The target is a 97-residue sequence from the bacterial DNA mismatch repair protein MutS, possibly a single domain. The site combines a helical face, with nonpolar side chains among charged ones, and a loop near the N-terminus. The binder is a 119-residue nanobody, numbered sequentially along its chain, as is the target.

Target sequence: MKNNGEMDAVEIPIDGTLDLHGFRPADIGDLVEAYLHECRSREILRGRIIHGKGIGTLRETVHATLRKLSFVKGFRLGDESSGSWGATLFELQPQDK

Starting nanobody: QVQLVESGGGLVQAGGSLRLSCAASGITLKKYRVGWYRQAPGKERELVAGITPGGIIAYYADSVKGRFTISRDNAKNTVYLQMNSLKPEDTAVYYCAADHYDDPSLQYWGQGTQVTVSS

All structures and outcomes here come from computer prediction rather than laboratory measurement.

At the start, the nanobody's CDR2 lies along the target loop, where Ile56 and Ala58 form backbone hydrogen bonds to target Val10 and Ile12. Arg33 in CDR1, Tyr59 in CDR2 and Tyr101 in CDR3 meet target Glu38 on the helix. Each design is compared with the parent sequence, the best found up to that point.

## Design 1: Gly54Lys

Gly54Lys, in CDR2, is expected to enhance affinity. The glycine only grazes target Met7, whereas lysine lies against target Asp30 and forms a salt bridge with it. A long, positive side chain plausibly suits this acidic spot. The mutation joins the parent sequence.

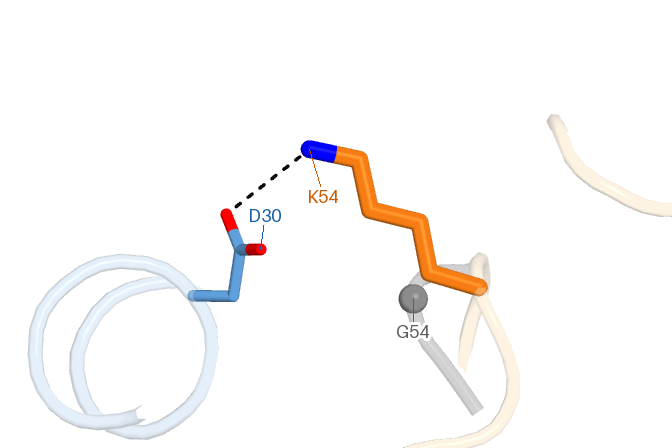
Gly54Lys beside target Asp30, with the old side chain in gray, the new one in orange and target residues in blue, as in all close-ups. Each close-up shows one of several predicted models, with close polar atoms joined by dashes; the text counts only contacts that most of the models share.

## Design 2: Ile57Trp

With Ile57Trp, also in CDR2, the design ranks far lower. Isoleucine nestles among target Ile12, Leu31, Ala34 and Tyr35, a largely hydrophobic patch between loop and helix. Tryptophan yields no reliable pose, perhaps because its rings are too large for the space. Ile57 stays.

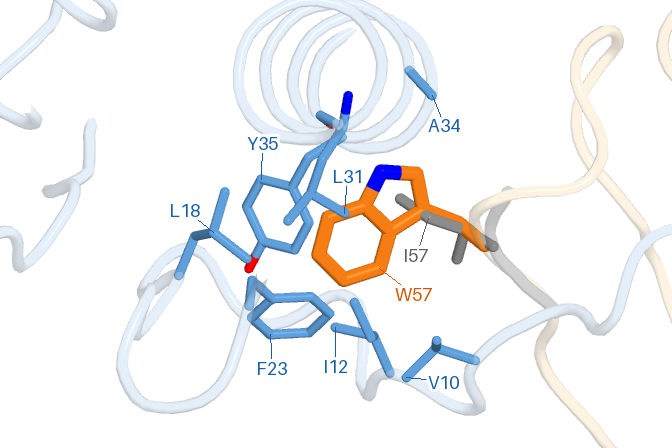
Ile57Trp laid onto the parent's pose, near target Ile12, Leu31, Ala34 and Tyr35.

## Design 3: Gly55Asn

Gly55Asn comes out ahead in the prediction. This CDR2 glycine merely brushes target Met7, Asp8 and Ala9, while asparagine hydrogen-bonds to the Met7 backbone. Nanobody Ile56 also gains contact with target Ala34, and Asn74 with target Glu6. The amide may help secure the target loop, and it is carried forward.

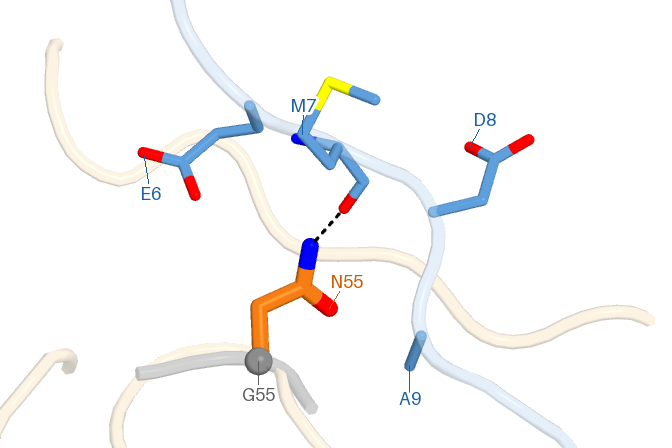
Gly55Asn alongside target Glu6, Met7, Asp8 and Ala9.

## Design 4: Ile51Phe/Tyr59Phe

The CDR2 pair Ile51Phe/Tyr59Phe is expected to enhance affinity greatly. Phe51 rests on target Ala9, as isoleucine does. Phe59 gives up tyrosine's hydrogen bond to target Glu38 but still lies against that residue, and adds target Ile14. Nanobody Tyr101 now touches target Ser41, while the Arg33 hydrogen bond to Ser41, the Thr52 contact with Glu38 and the Lys54 salt bridge disappear.

Better hydrophobic packing may outweigh these losses, though neither mutation can be credited alone. Both enter the parent sequence.

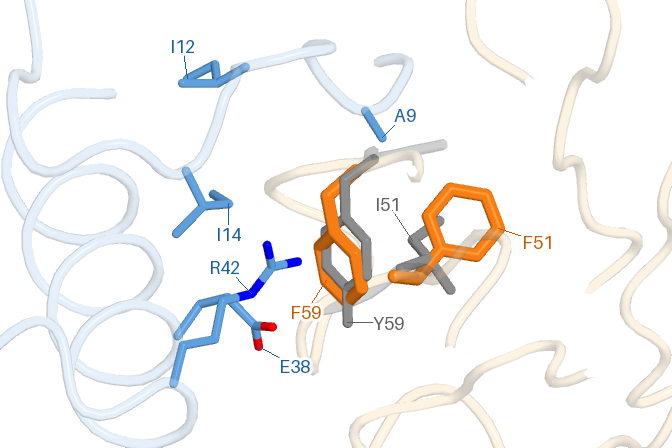
Ile51Phe/Tyr59Phe with target Ala9, Ile12, Ile14, Glu38 and Arg42.

## Design 5: Arg33Tyr

Arg33Tyr makes the nanobody much less likely to bind, by the model. The CDR1 arginine forms a salt bridge with target Glu38, despite the like charge of target Arg42 nearby. Tyrosine cannot supply that bridge, and no dependable pose emerges. The charge pairing seems worth any repulsion, and Arg33 remains.

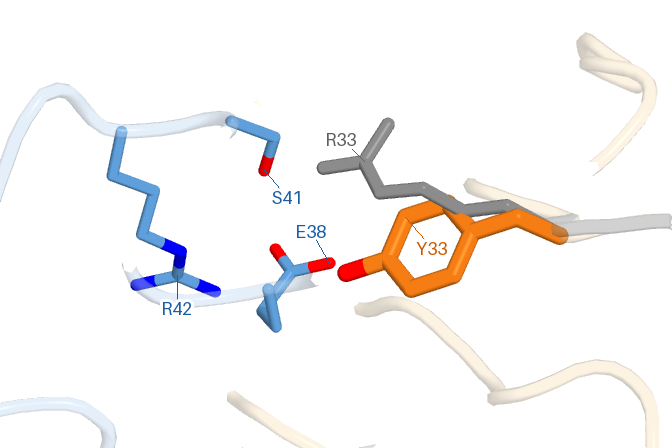
Arg33Tyr superimposed on the parent's pose, by target Glu38, Ser41 and Arg42.

## Design 6: Thr52Leu/Tyr101Leu

Thr52Leu/Tyr101Leu comes out far behind in the prediction. In CDR2, Leu52 extends threonine's contact with target Ala34 to Tyr35 and Glu38. In CDR3, Tyr101 lies against target His37, Glu38 and Ser41, hydrogen-bonds to Glu38 and makes a backbone hydrogen bond to target Gln95; Leu101 touches only Ala34 and His37. The nanobody shifts, and its Ile56 and Ile57 leave Ala34. Crowding at 52, lost hydrogen bonds at 101 or both could be responsible. Neither mutation is kept.

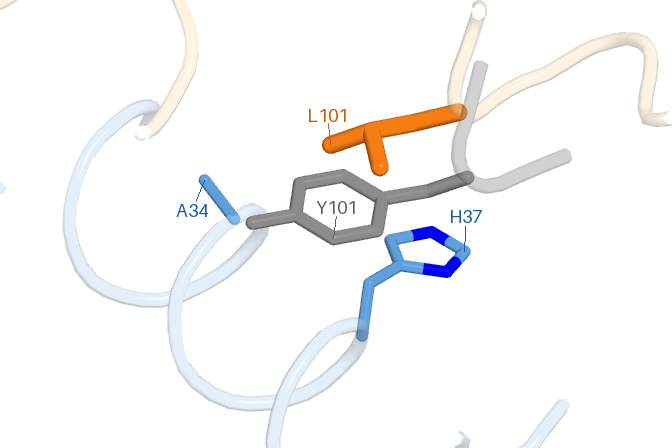
Tyr101Leu near target Ala34 and His37, with the old binder laid onto the new pose.

## Design 7: Thr52Gly

Thr52Gly is expected to reduce affinity sharply. Threonine sits against target Ala34, and with glycine the model finds no convincing arrangement. Removing the side chain may leave a gap or make CDR2 too flexible, so Thr52 is retained.

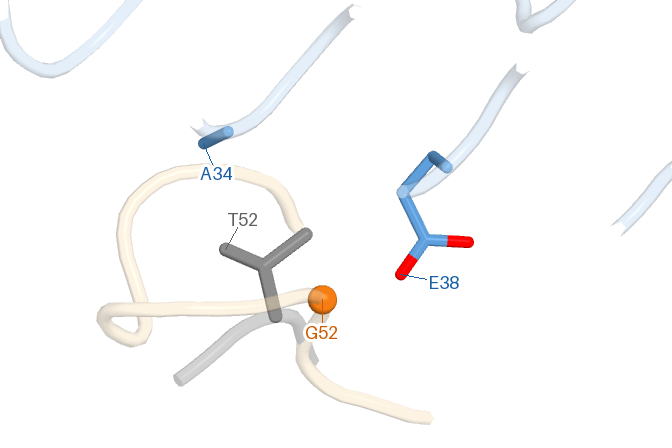
Thr52Gly next to target Ala34 and Glu38.

## Design 8: Arg33Lys

The Arg33Lys design ranks lower. Lysine preserves the salt bridge with target Glu38, but nanobody Phe59 loses contact with target Ile14, and Tyr101 no longer lies against Glu38 and Ser41. Charge alone appears insufficient: arginine's broad, flat tip may also help arrange its aromatic neighbors. The parent sequence is unchanged.

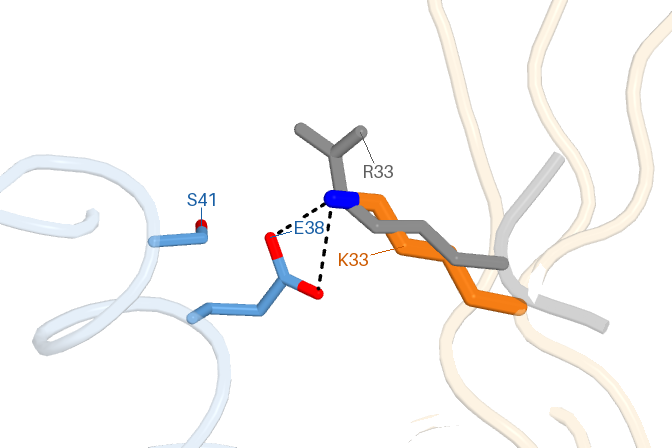
Arg33Lys with target Glu38 and Ser41.

## Design 9: Ile57Leu

Ile57Leu comes out far behind in the prediction. Leucine touches the same target residues as isoleucine, so the local contacts do not explain the drop. Farther away, nanobody Tyr101 loses its hold on target Ser41 and Gln95. Isoleucine's branching close to the backbone may matter to the fit, and it stays.

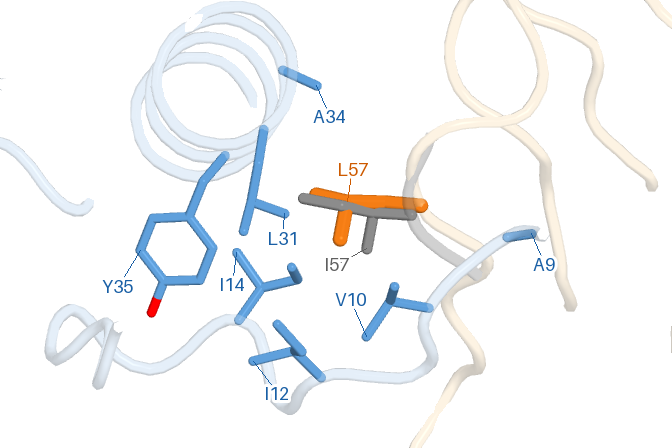
Ile57Leu among target Ile12, Leu31, Ala34 and Tyr35.

## Design 10: Tyr101Phe

By the model, Tyr101Phe leaves the nanobody less likely to bind. Phenylalanine keeps the contact with target His37 and the backbone bond to Gln95, but loses Ser41 and Glu38, hydrogen bond included. Since only a hydroxyl is removed, that group probably anchors the ring at Glu38. Tyr101 is retained.

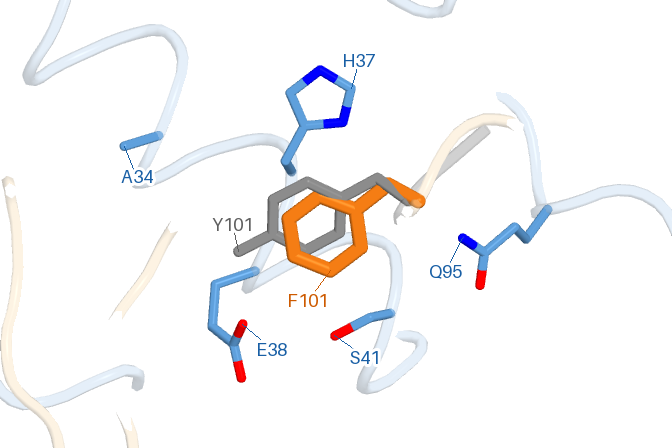
Tyr101Phe near target His37, Glu38, Ser41 and Gln95.

## Design 11: Ala58Val/Tyr101Asn

Ala58Val/Tyr101Asn is expected to reduce affinity. In CDR2, Val58 preserves the backbone bonds to target Val10 and Ile12 and adds contact with Ala9 and Glu11. Asn101 keeps only target His37 from tyrosine's partners. The losses at 101 are the likelier cause, but valine's own effect is unknown. Both mutations are dropped.

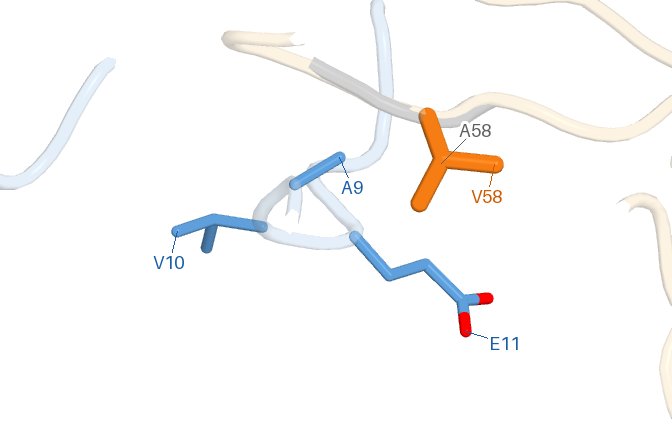
Ala58Val against target Ala9, Val10 and Glu11.

## Design 12: Phe59Gly

Phe59Gly ranks far below the parent sequence. The ring covers target Ile14 and Glu38, whereas glycine makes no lasting contact, and neighboring Ala58 loses its backbone bond to target Ile12. The ring may therefore also steady CDR2 against the target loop. Phe59 stays.

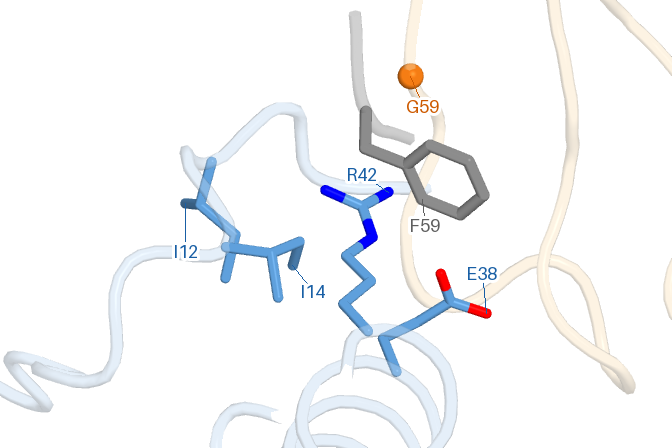
Phe59Gly with target Ile12, Ile14, Glu38 and Arg42.

## Design 13: Tyr101Trp

In the prediction, Tyr101Trp comes out behind. Tryptophan keeps target His37 and the backbone bond to Gln95, but trades Glu38 and Ser41 for Glu33 and Ala34. A larger aromatic surface apparently cannot replace the hydrogen bond to Glu38, and the mutation is discarded.

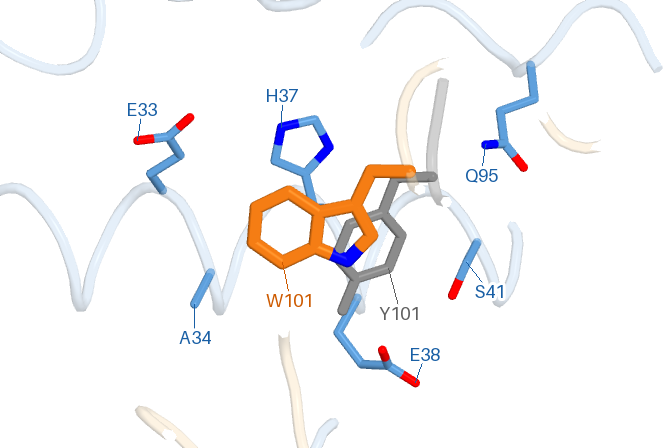
Tyr101Trp by target Glu33, Ala34, His37, Glu38, Ser41 and Gln95.

## Design 14: Ile57Glu

With Ile57Glu, the nanobody is much less likely to bind, by the model. No trustworthy pose replaces isoleucine's fit among target Ile12, Leu31, Ala34 and Tyr35. Burying a carboxylate in such nonpolar surroundings is probably costly. The parent sequence stands.

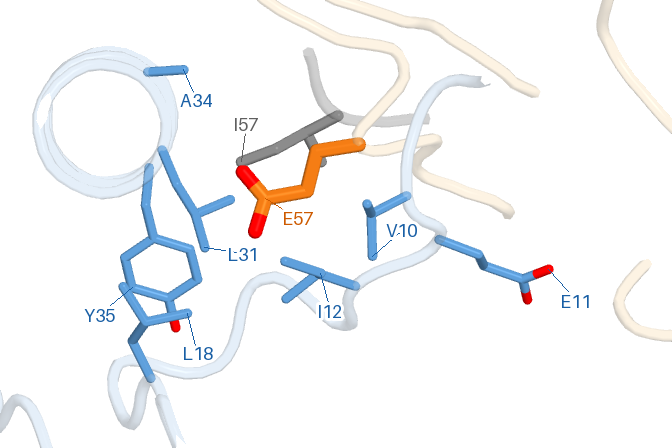
Ile57Glu placed on the parent's pose, amid target Ile12, Leu31, Ala34 and Tyr35.

## Design 15: Phe59Ser

Phe59Ser ranks lower. Serine hydrogen-bonds to target Arg42 but gives up the ring's packing on Ile14 and Glu38. The new bond may explain why the setback is smaller than with glycine, yet it seems a poor exchange for the ring. Phe59 is kept.

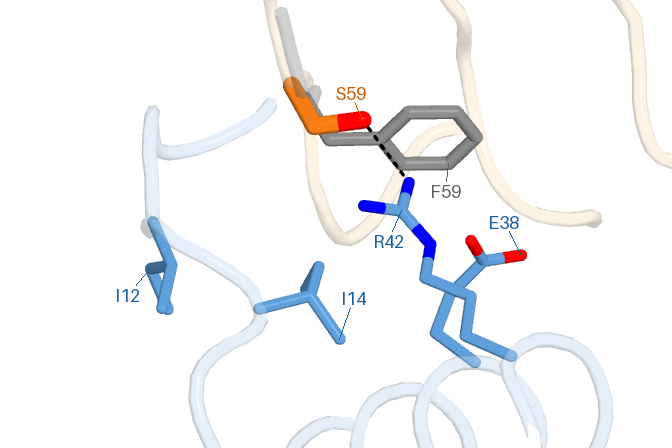
Phe59Ser near target Ile14, Glu38 and Arg42.

## Design 16: Thr52Phe

A large reduction in affinity is expected from Thr52Phe. Where threonine rests on target Ala34, phenylalanine gives no credible pose. Together with the glycine result, this suggests a tight space that needs a small side chain. Thr52 remains.

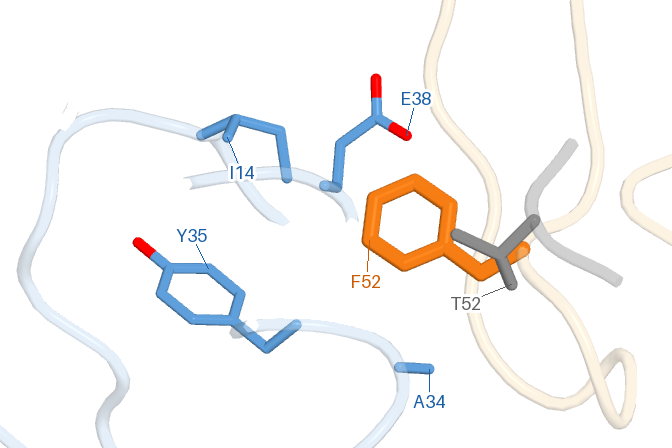
Thr52Phe beside target Ile14, Ala34, Tyr35 and Glu38.

## Design 17: Ile57Ala

Ile57Ala leaves the design far behind in the prediction. Alanine reaches target Ile12 but not Leu31, Ala34 or Tyr35. The nanobody moves, and its Tyr101 loses the hydrogen bond to target Glu38. A methyl group is probably too small to hold this patch, and the mutation is not adopted.

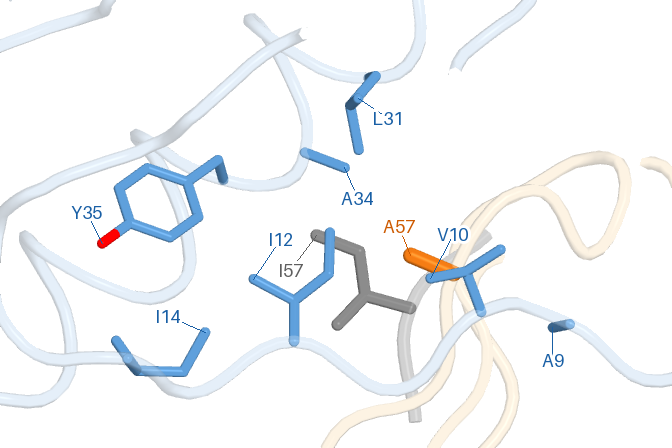
Ile57Ala facing target Ile12, Leu31, Ala34 and Tyr35.

## Design 18: Ile56Ser

Ile56Ser, in CDR2, ranks much lower. Serine keeps the backbone bond to target Val10 but loses isoleucine's packing on target Asp30, Leu31 and Ala34. The binding position changes, and nanobody Ile57 leaves Ala34 and Tyr35. The adjacent isoleucines seem to grip the helix together, and Ile56 stays.

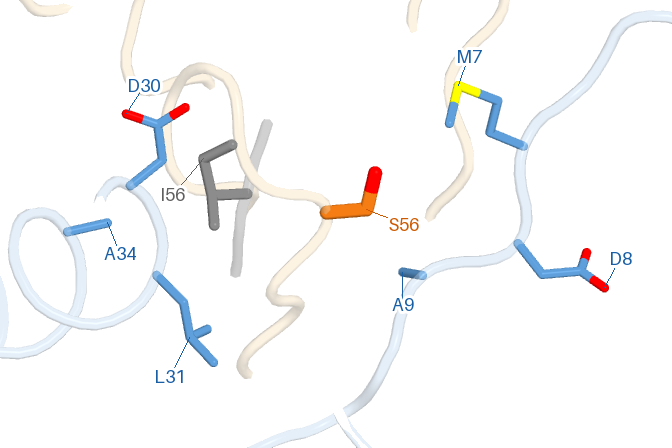
Ile56Ser with target Asp30, Leu31 and Ala34.

## What the target wants

The best is design 4, which carries Ile51Phe/Gly54Lys/Gly55Asn/Tyr59Phe. It ranks far higher than the starting nanobody, and its interface is predicted with confidence.

Final nanobody: QVQLVESGGGLVQAGGSLRLSCAASGITLKKYRVGWYRQAPGKERELVAGFTPKNIIAFYADSVKGRFTISRDNAKNTVYLQMNSLKPEDTAVYYCAADHYDDPSLQYWGQGTQVTVSS

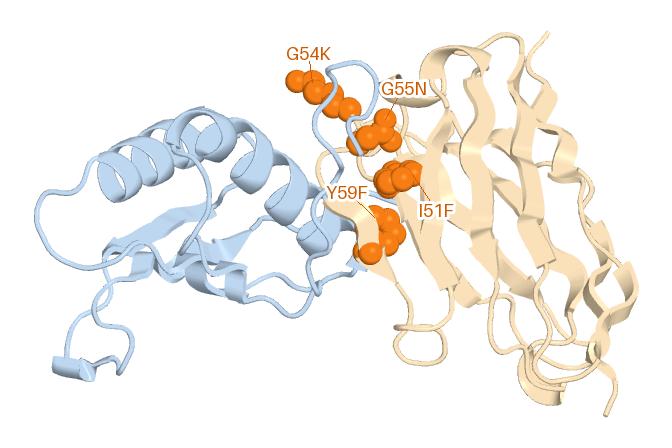
The final complex, with the target in pale blue, the binder in pale orange and side chains that differ from the start as orange spheres.

The predictions favor a CDR2 whose backbone pairs with target Val10 and Ile12 while its side chains pack against the helix. Nanobody position 57 is especially demanding: isoleucine outranks larger, smaller and charged residues, and even leucine. Position 56 prefers hydrophobic bulk, and 52 a compact side chain such as threonine. Phenylalanines at 51 and 59 are favored as a pair, meeting target Ala9 and Ile14.

Target Glu38 is the polar focus, best served in the predictions by the nanobody's Arg33 salt bridge and Tyr101 hydroxyl. Lysine at 54 and asparagine at 55 are each favored over glycine, although the Lys54 salt bridge is absent from the final design and returns in several lower-ranking ones, so it is a poor guide by itself.

The predictions argue against bulky rings at 52 or 57, a charge at 57, stripping back the side chains at 52, 56, 57 or 59, and removing the charge at 33 or the hydroxyl at 101.